Varying a nanobody against a bacterial urease-associated protein

The target is a bacterial urease-associated protein, or possibly one domain of it. Its binding site consists mostly of loops rich in glycine and cysteine, with a little helix and strand.

Target sequence: MLQMRPNCECCNKDLPNESAEARICTFECTFCADCADTRLKGVCPNCGGGFTVRPSRPERLLAKYPPSTERVYKPEGCGAAAA

Starting nanobody sequence: QVQLQESGGGLVQAGGSLRLSCAASGRTDDTIAHGWYRQAPGKEREFVATIFTRGVTFYADSVKGRFTISRDNAKNTVYLQMNSLKPEDTAVYYCAARLLGYKMKDYESEEYYDYWGQGTQVTVSS

Numbering runs sequentially along each chain, without an antibody scheme. All structures and binding effects here come from computation, not measurement. Each step alters the template, meaning the best binder so far, and only improvements are carried forward.

Step 1 is Leu100→Asp/Met104→Asp, in the binder's CDR3 loop. Leu100 rests on target Phe27 and Cys47, and Met104 on target Lys74. With these changes, the binder's predicted hold loosens. No reliable pose emerges, but charge beside the nonpolar Phe27 may be costly.

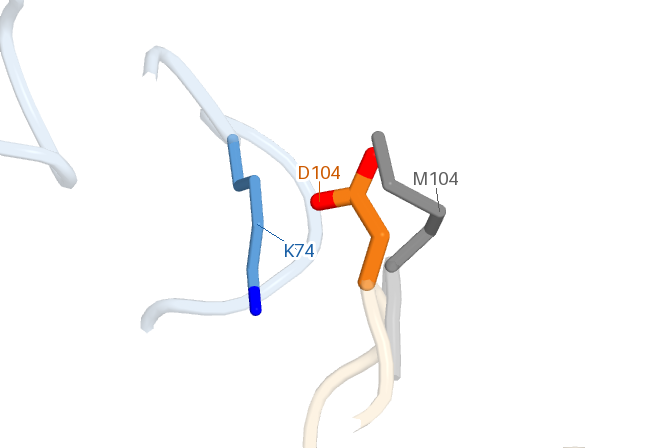
Met104→Asp is overlaid on the earlier pose, with the old side chain gray, the new one orange and target Lys74 blue. Each close-up shows one of several predicted models, with close polar atoms joined by dashes; only those that persist from model to model count as bonds in the text.

Step 2, Val56→Thr, alters a CDR2 residue lying against target Lys41 and Val43. The variant is expected to bind about as tightly as the template, so valine stays. Threonine keeps both contacts, probably because its branched shape resembles valine's.

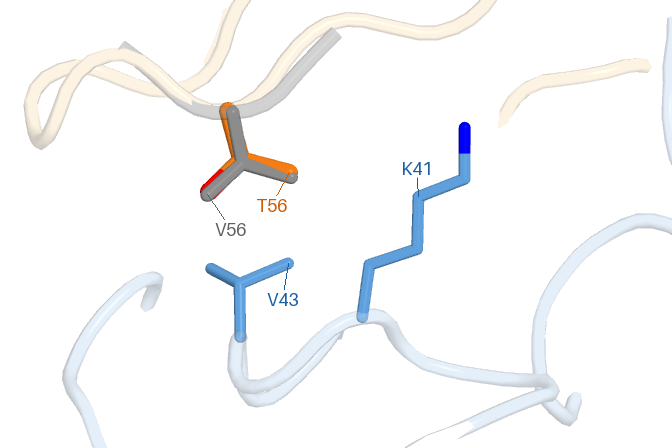
Val56→Thr is shown with target Lys41 and Val43.

Step 3 is Leu100→Phe/Glu108→Asp. Leu100 touches target Phe27 and Cys47, while Glu108 grazes target Ala80. The result is a predicted improvement and becomes the template. Phe100 adds target Asn46 to leucine's partners, and Asp108 meets target Gly79. Binder Ile32 and Tyr102 gain contacts with target Asn46 and Glu9, respectively, while binder Phe52 leaves target Gly48. The broad ring may cover its patch better, though either change could be responsible.

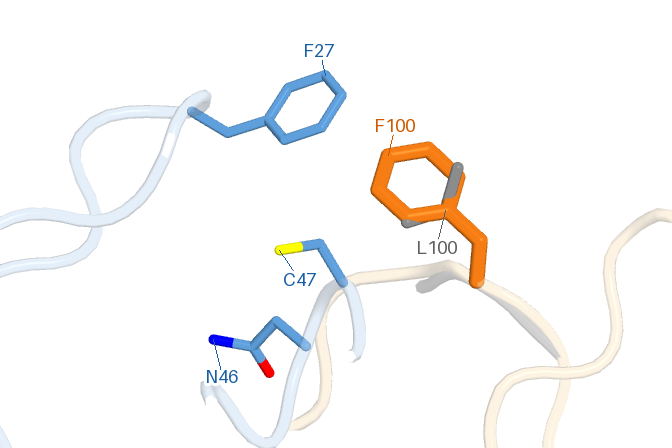
Leu100→Phe is shown with target Phe27, Asn46 and Cys47.

Step 4 is Phe58→Ser/Gly101→Leu. Phe58 covers target Leu40, Lys41 and Val43, and Gly101 shares a backbone hydrogen bond with target Asn46. If both are replaced, computed binding falls sharply. The pose is uncertain; serine may leave the patch uncovered, or leucine may crowd a close backbone approach.

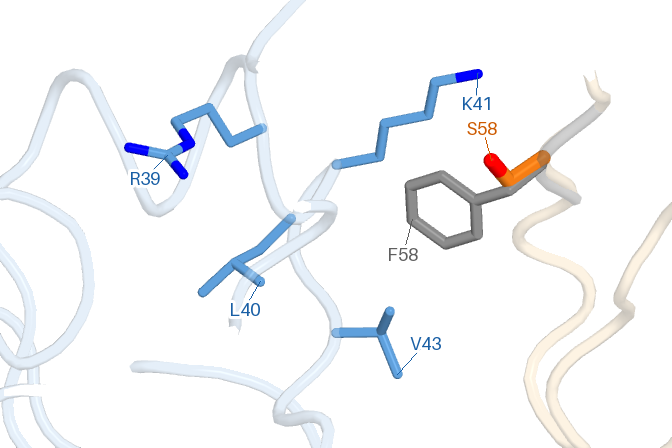
Phe58→Ser is overlaid on the earlier pose beside target Leu40, Lys41 and Val43.

Step 5, Phe100→Tyr, adds a hydroxyl to the ring touching target Phe27, Asn46 and Cys47. The modelled hold weakens. No dependable structure results, but this patch may offer the hydroxyl no partner to replace water.

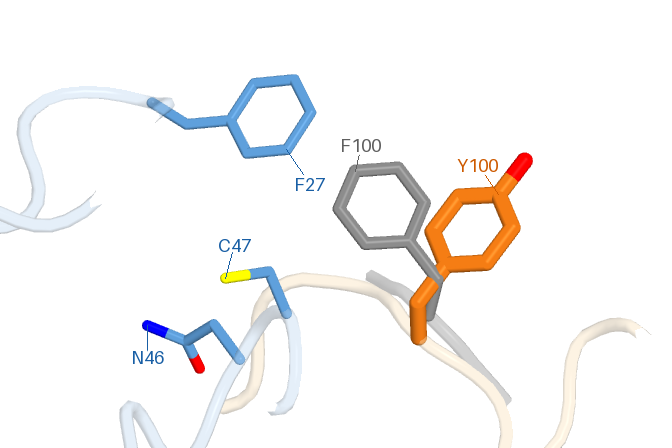
Phe100→Tyr is shown with target Phe27, Asn46 and Cys47.

Step 6, Phe58→Tyr/Phe100→Asn, alters the rings on the target's Leu40 and Phe27 patches, respectively. This binder is predicted to bind far less tightly. It cannot be placed with confidence, though added polarity on two largely nonpolar surfaces is a plausible cause.

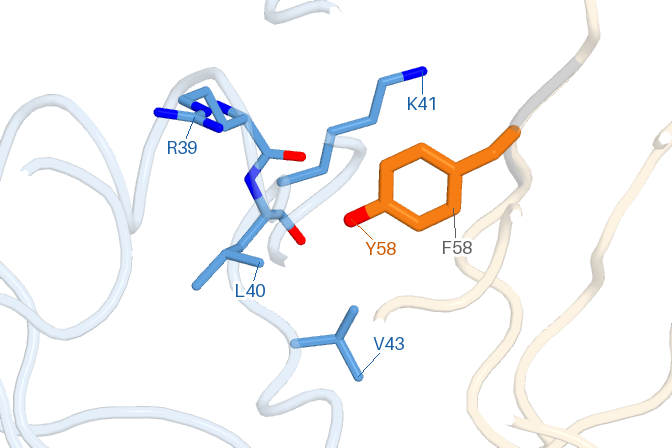
Phe58→Tyr is overlaid on the earlier pose beside target Leu40, Lys41 and Val43.

Step 7, Asp106→Gly, removes a side chain that touches target Gly77 and Cys78 and hydrogen-bonds to the backbone of Cys78 and Gly79. The prediction is a large improvement, and this becomes the template. Gly106 forms a backbone-to-backbone hydrogen bond with target Glu76, while the contacts binder Ile32 and Tyr102 gained in step 3 disappear. Glycine probably lets the main chains fit together, and losing a negative charge near Glu76 may help too.

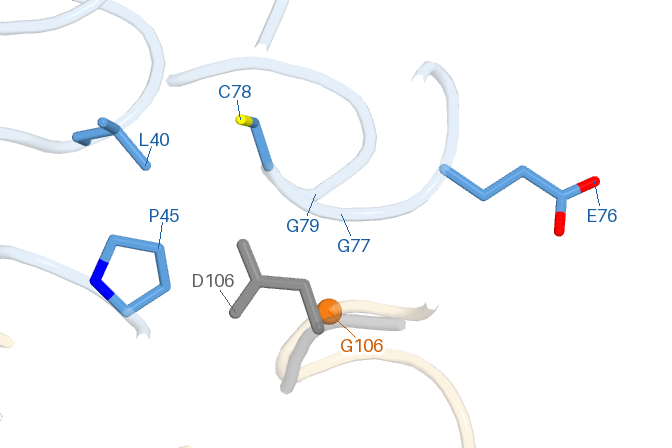
Asp106→Gly is shown with target Glu76, Gly77, Cys78 and Gly79.

Step 8 is Ile32→Ser/Tyr112→Ile. Ile32, in CDR1, lies on target Cys47 and Gly48, and Tyr112, in CDR3, hydrogen-bonds to the backbone of target Pro45. If these changes are applied, predicted binding drops steeply. Without a trustworthy pose, lost packing and a lost hydrogen bond both remain possible explanations.

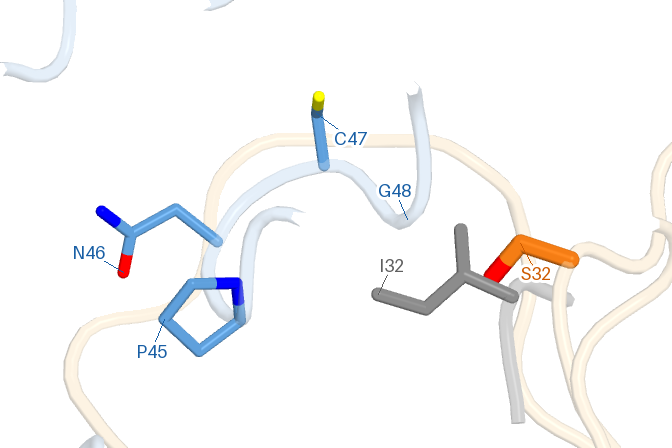
Ile32→Ser is shown with target Pro45, Asn46, Cys47 and Gly48.

Step 9 is Arg54→Asn/Phe100→Leu. Arg54, in CDR2, meets target Gly49, and Phe100 spans target Phe27, Asn46 and Cys47. The computed hold loosens. Asn54 only brushes target Val43 and Gly48, and Leu100 keeps just Cys47, suggesting that the smaller side chains fall short.

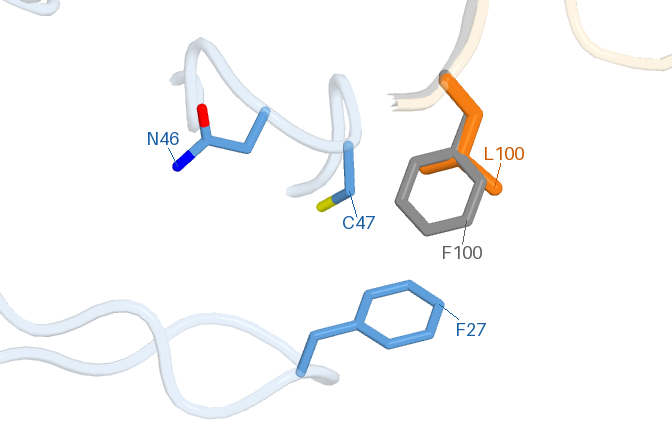
Phe100→Leu is shown with target Phe27, Asn46 and Cys47.

Step 10, Phe100→Tyr/Met104→His, alters that same ring and the methionine against target Lys74. The variant is expected to bind much less tightly. Both new residues merely skim the target, and binder Phe52 loses target Pro45. Step 5 implicates tyrosine, and histidine may add to the cost.

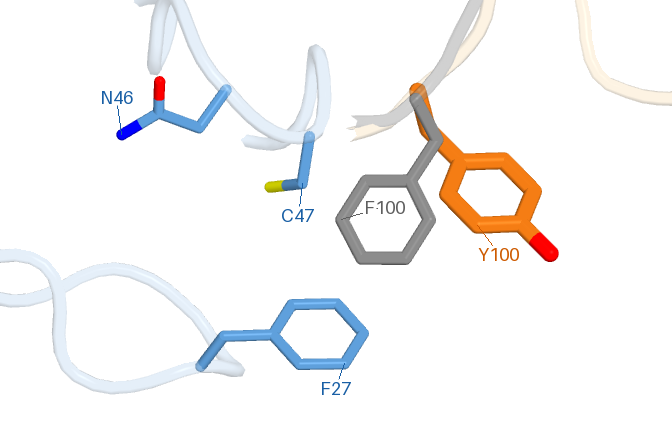
Phe100→Tyr appears beside target Phe27, Asn46 and Cys47.

Step 11 is Phe100→Leu/Lys105→Tyr. Phe100 occupies the target's Phe27 patch, and Lys105 forms a salt bridge with target Glu76. The prediction is a large regression. Leu100 gives up target Asn46, and Tyr105 touches Glu76 without pairing with its charge; either loss could matter.

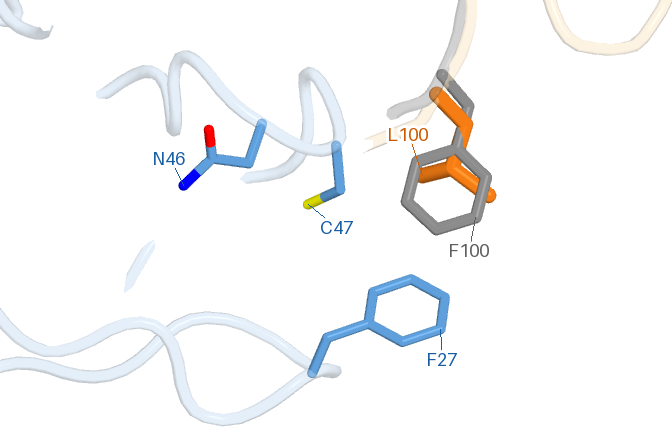
Phe100→Leu appears beside target Phe27, Asn46 and Cys47.

Step 12, Arg54→Trp/Tyr112→His, replaces the residues meeting target Gly49 and the backbone of target Pro45. With both applied, modelled binding goes down sharply. The pose is unreliable, but tryptophan may be too bulky, or histidine too short to reach Pro45.

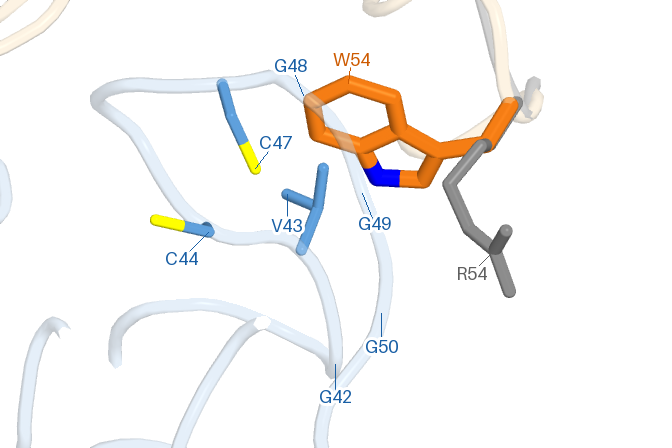
Arg54→Trp is overlaid on the earlier pose near target Gly42, Val43, Gly48 and Gly49.

Step 13 is Met104→Gln/Tyr107→Trp. Met104 leans on target Lys74, and Tyr107 on target Gly79. The predicted hold tightens, and both changes enter the template. Gln104 makes only glancing contacts and binder Lys105 loses its salt bridge, but Trp107 reaches target Leu40, Pro45, Cys78 and Gly79. Its larger ring system plausibly helps by bridging separate stretches of the target chain.

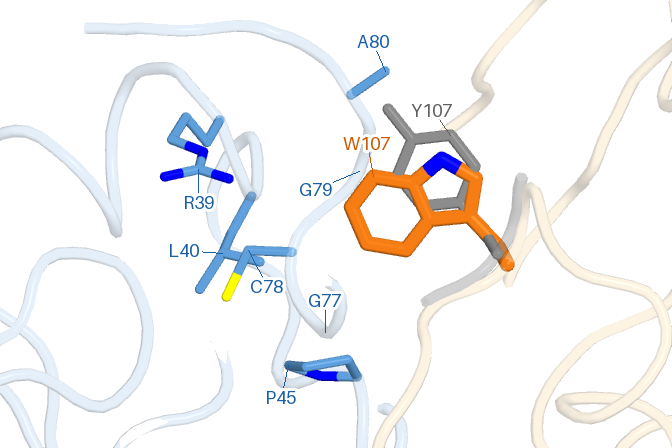
Tyr107→Trp is shown with target Leu40, Pro45, Cys78 and Gly79.

Step 14 is Phe100→Pro/Lys105→Tyr. Phe100 covers target Phe27, Asn46 and Cys47, and Lys105 rests against target Glu76. This binder is predicted to bind far less tightly. Tyr105 retains Glu76, whereas Pro100 loses Phe27 and scarcely reaches the other two. Proline probably covers too little surface and may also distort the loop.

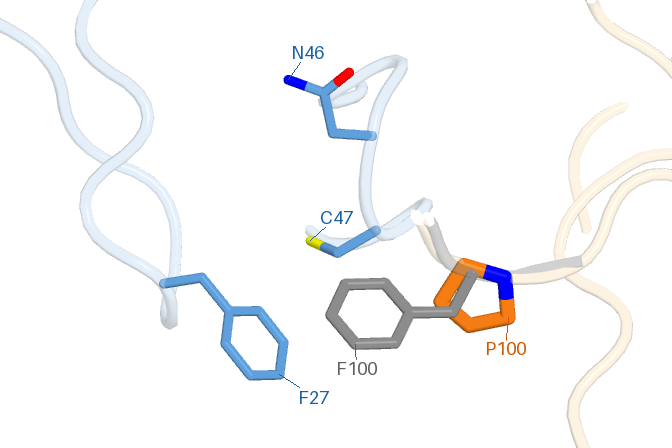
Phe100→Pro is shown with target Phe27, Asn46 and Cys47.

Step 15, Phe100→Leu/Trp107→Tyr, restores the starting residues in place of the rings on the target's Phe27 patch and between its Pro45 and Cys78. The computed result is a large regression. Leu100 touches only target Cys47 and Tyr107 only target Gly79. Binder Lys105 regains its salt bridge, which apparently cannot repay the lost packing.

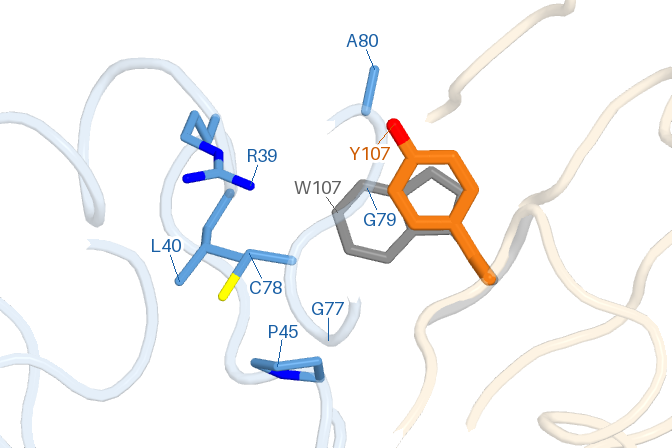
Trp107→Tyr is shown with target Leu40, Pro45, Cys78 and Gly79.

Step 16, Gln104→Met, replaces a residue that grazes target Lys74, Glu76 and Gly77. Predicted binding stays about flat, so the template keeps glutamine. Methionine settles against Lys74 again to no evident benefit, which points to Trp107 as the source of the gain in step 13.

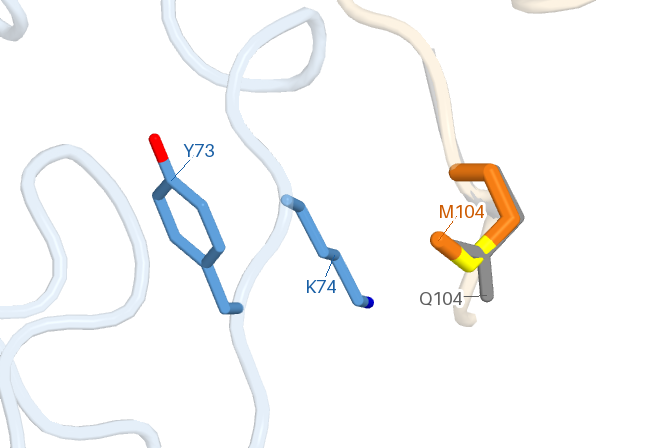
Gln104→Met is shown with target Tyr73 and Lys74.

Step 17, Tyr112→Arg, replaces a side chain that lies against target Pro45 and hydrogen-bonds to its backbone. The modelled hold loosens greatly. Arg112 meets target Gly77 instead, and the pose shifts. Some new contacts form, but binder Gly101 loses its hydrogen bond to target Asn46, and binder Tyr102 trades target Cys29 and Asn46 for Phe27. Tyr112 therefore seems to help position CDR3.

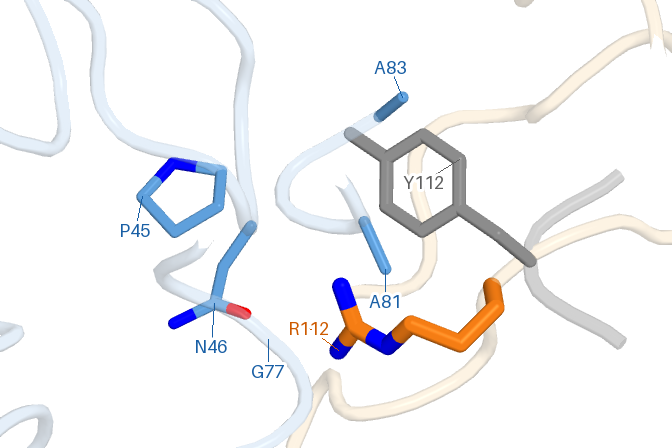
Tyr112→Arg is shown with target Pro45, Asn46 and Gly77.

Step 18, Phe58→Asn/Phe100→Leu, removes the rings covering the target's Leu40 and Phe27 patches. The variant is expected to bind much more weakly. Asn58 hydrogen-bonds to target Lys41 but loses the ring's packing, Leu100 misses target Asn46, and binder Phe52 leaves target Pro45. The new hydrogen bond seems a poor substitute for nonpolar coverage.

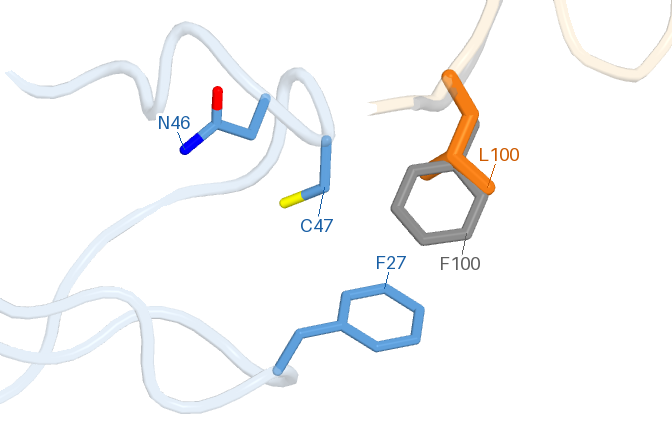
Phe100→Leu is drawn with target Phe27, Asn46 and Cys47.

Step 19 is Phe58→Glu/Asp108→Gln. Phe58 lies across target Leu40, Lys41 and Val43, while Asp108 touches target Gly79 and hydrogen-bonds to the backbone of Ala80. The prediction is a large regression. Glu58 exchanges packing for a salt bridge with Lys41, and Gln108 loses the hydrogen bond. Binder Phe52 slips from target Pro45 to Gly48, and binder Trp107 leaves target Cys78. Lys41 may serve better as a packing surface than as a charge partner, although the two changes cannot be separated.

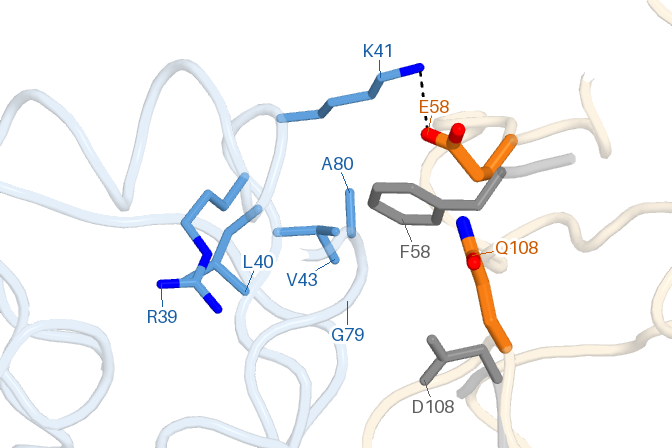
Phe58→Glu/Asp108→Gln is shown with target Leu40, Lys41, Val43, Gly79 and Ala80.

The best design is the template from step 13, carrying Leu100→Phe/Met104→Gln/Asp106→Gly/Tyr107→Trp/Glu108→Asp. It is predicted to bind far better than the start, with a confidently modelled interface.

Final sequence: QVQLQESGGGLVQAGGSLRLSCAASGRTDDTIAHGWYRQAPGKEREFVATIFTRGVTFYADSVKGRFTISRDNAKNTVYLQMNSLKPEDTAVYYCAARLFGYKQKGWDSEEYYDYWGQGTQVTVSS

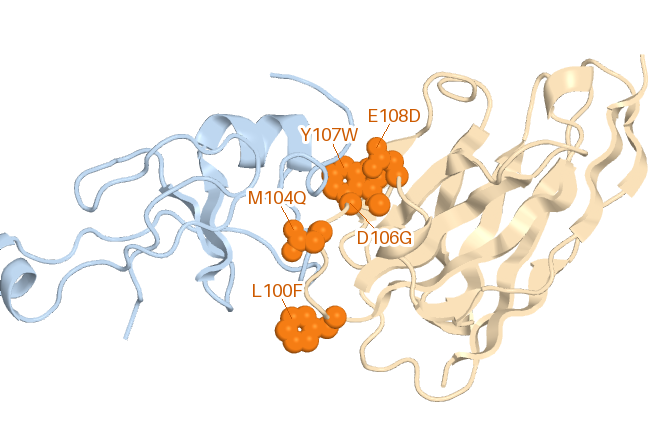
The final complex shows the target in pale blue and the binder in pale orange, with side chains that differ from the start as orange spheres.

Against this target, the predictions favor aromatic side chains on small nonpolar patches: binder Phe58 over target Leu40, Lys41 and Val43, binder Phe100 over target Phe27, Asn46 and Cys47, and binder Trp107 and Tyr112 around target Pro45. Binder Ile32, Phe52 and Arg54 supply the surrounding packing. Where main chains meet, the models favor glycine, clearly at binder position 106 and probably at 101, while binder Asp108 adds a hydrogen bond to the target's backbone.

Binder position 56 accepts valine or threonine, position 104 accepts methionine or glutamine, and the salt bridge from Lys105 appears dispensable. The predictions argue against tyrosine at 100, aspartate at 106 and arginine at 112. On the evidence of paired changes, they also discourage smaller or more polar residues at 58 and 100, even when these offer a new hydrogen bond or salt bridge.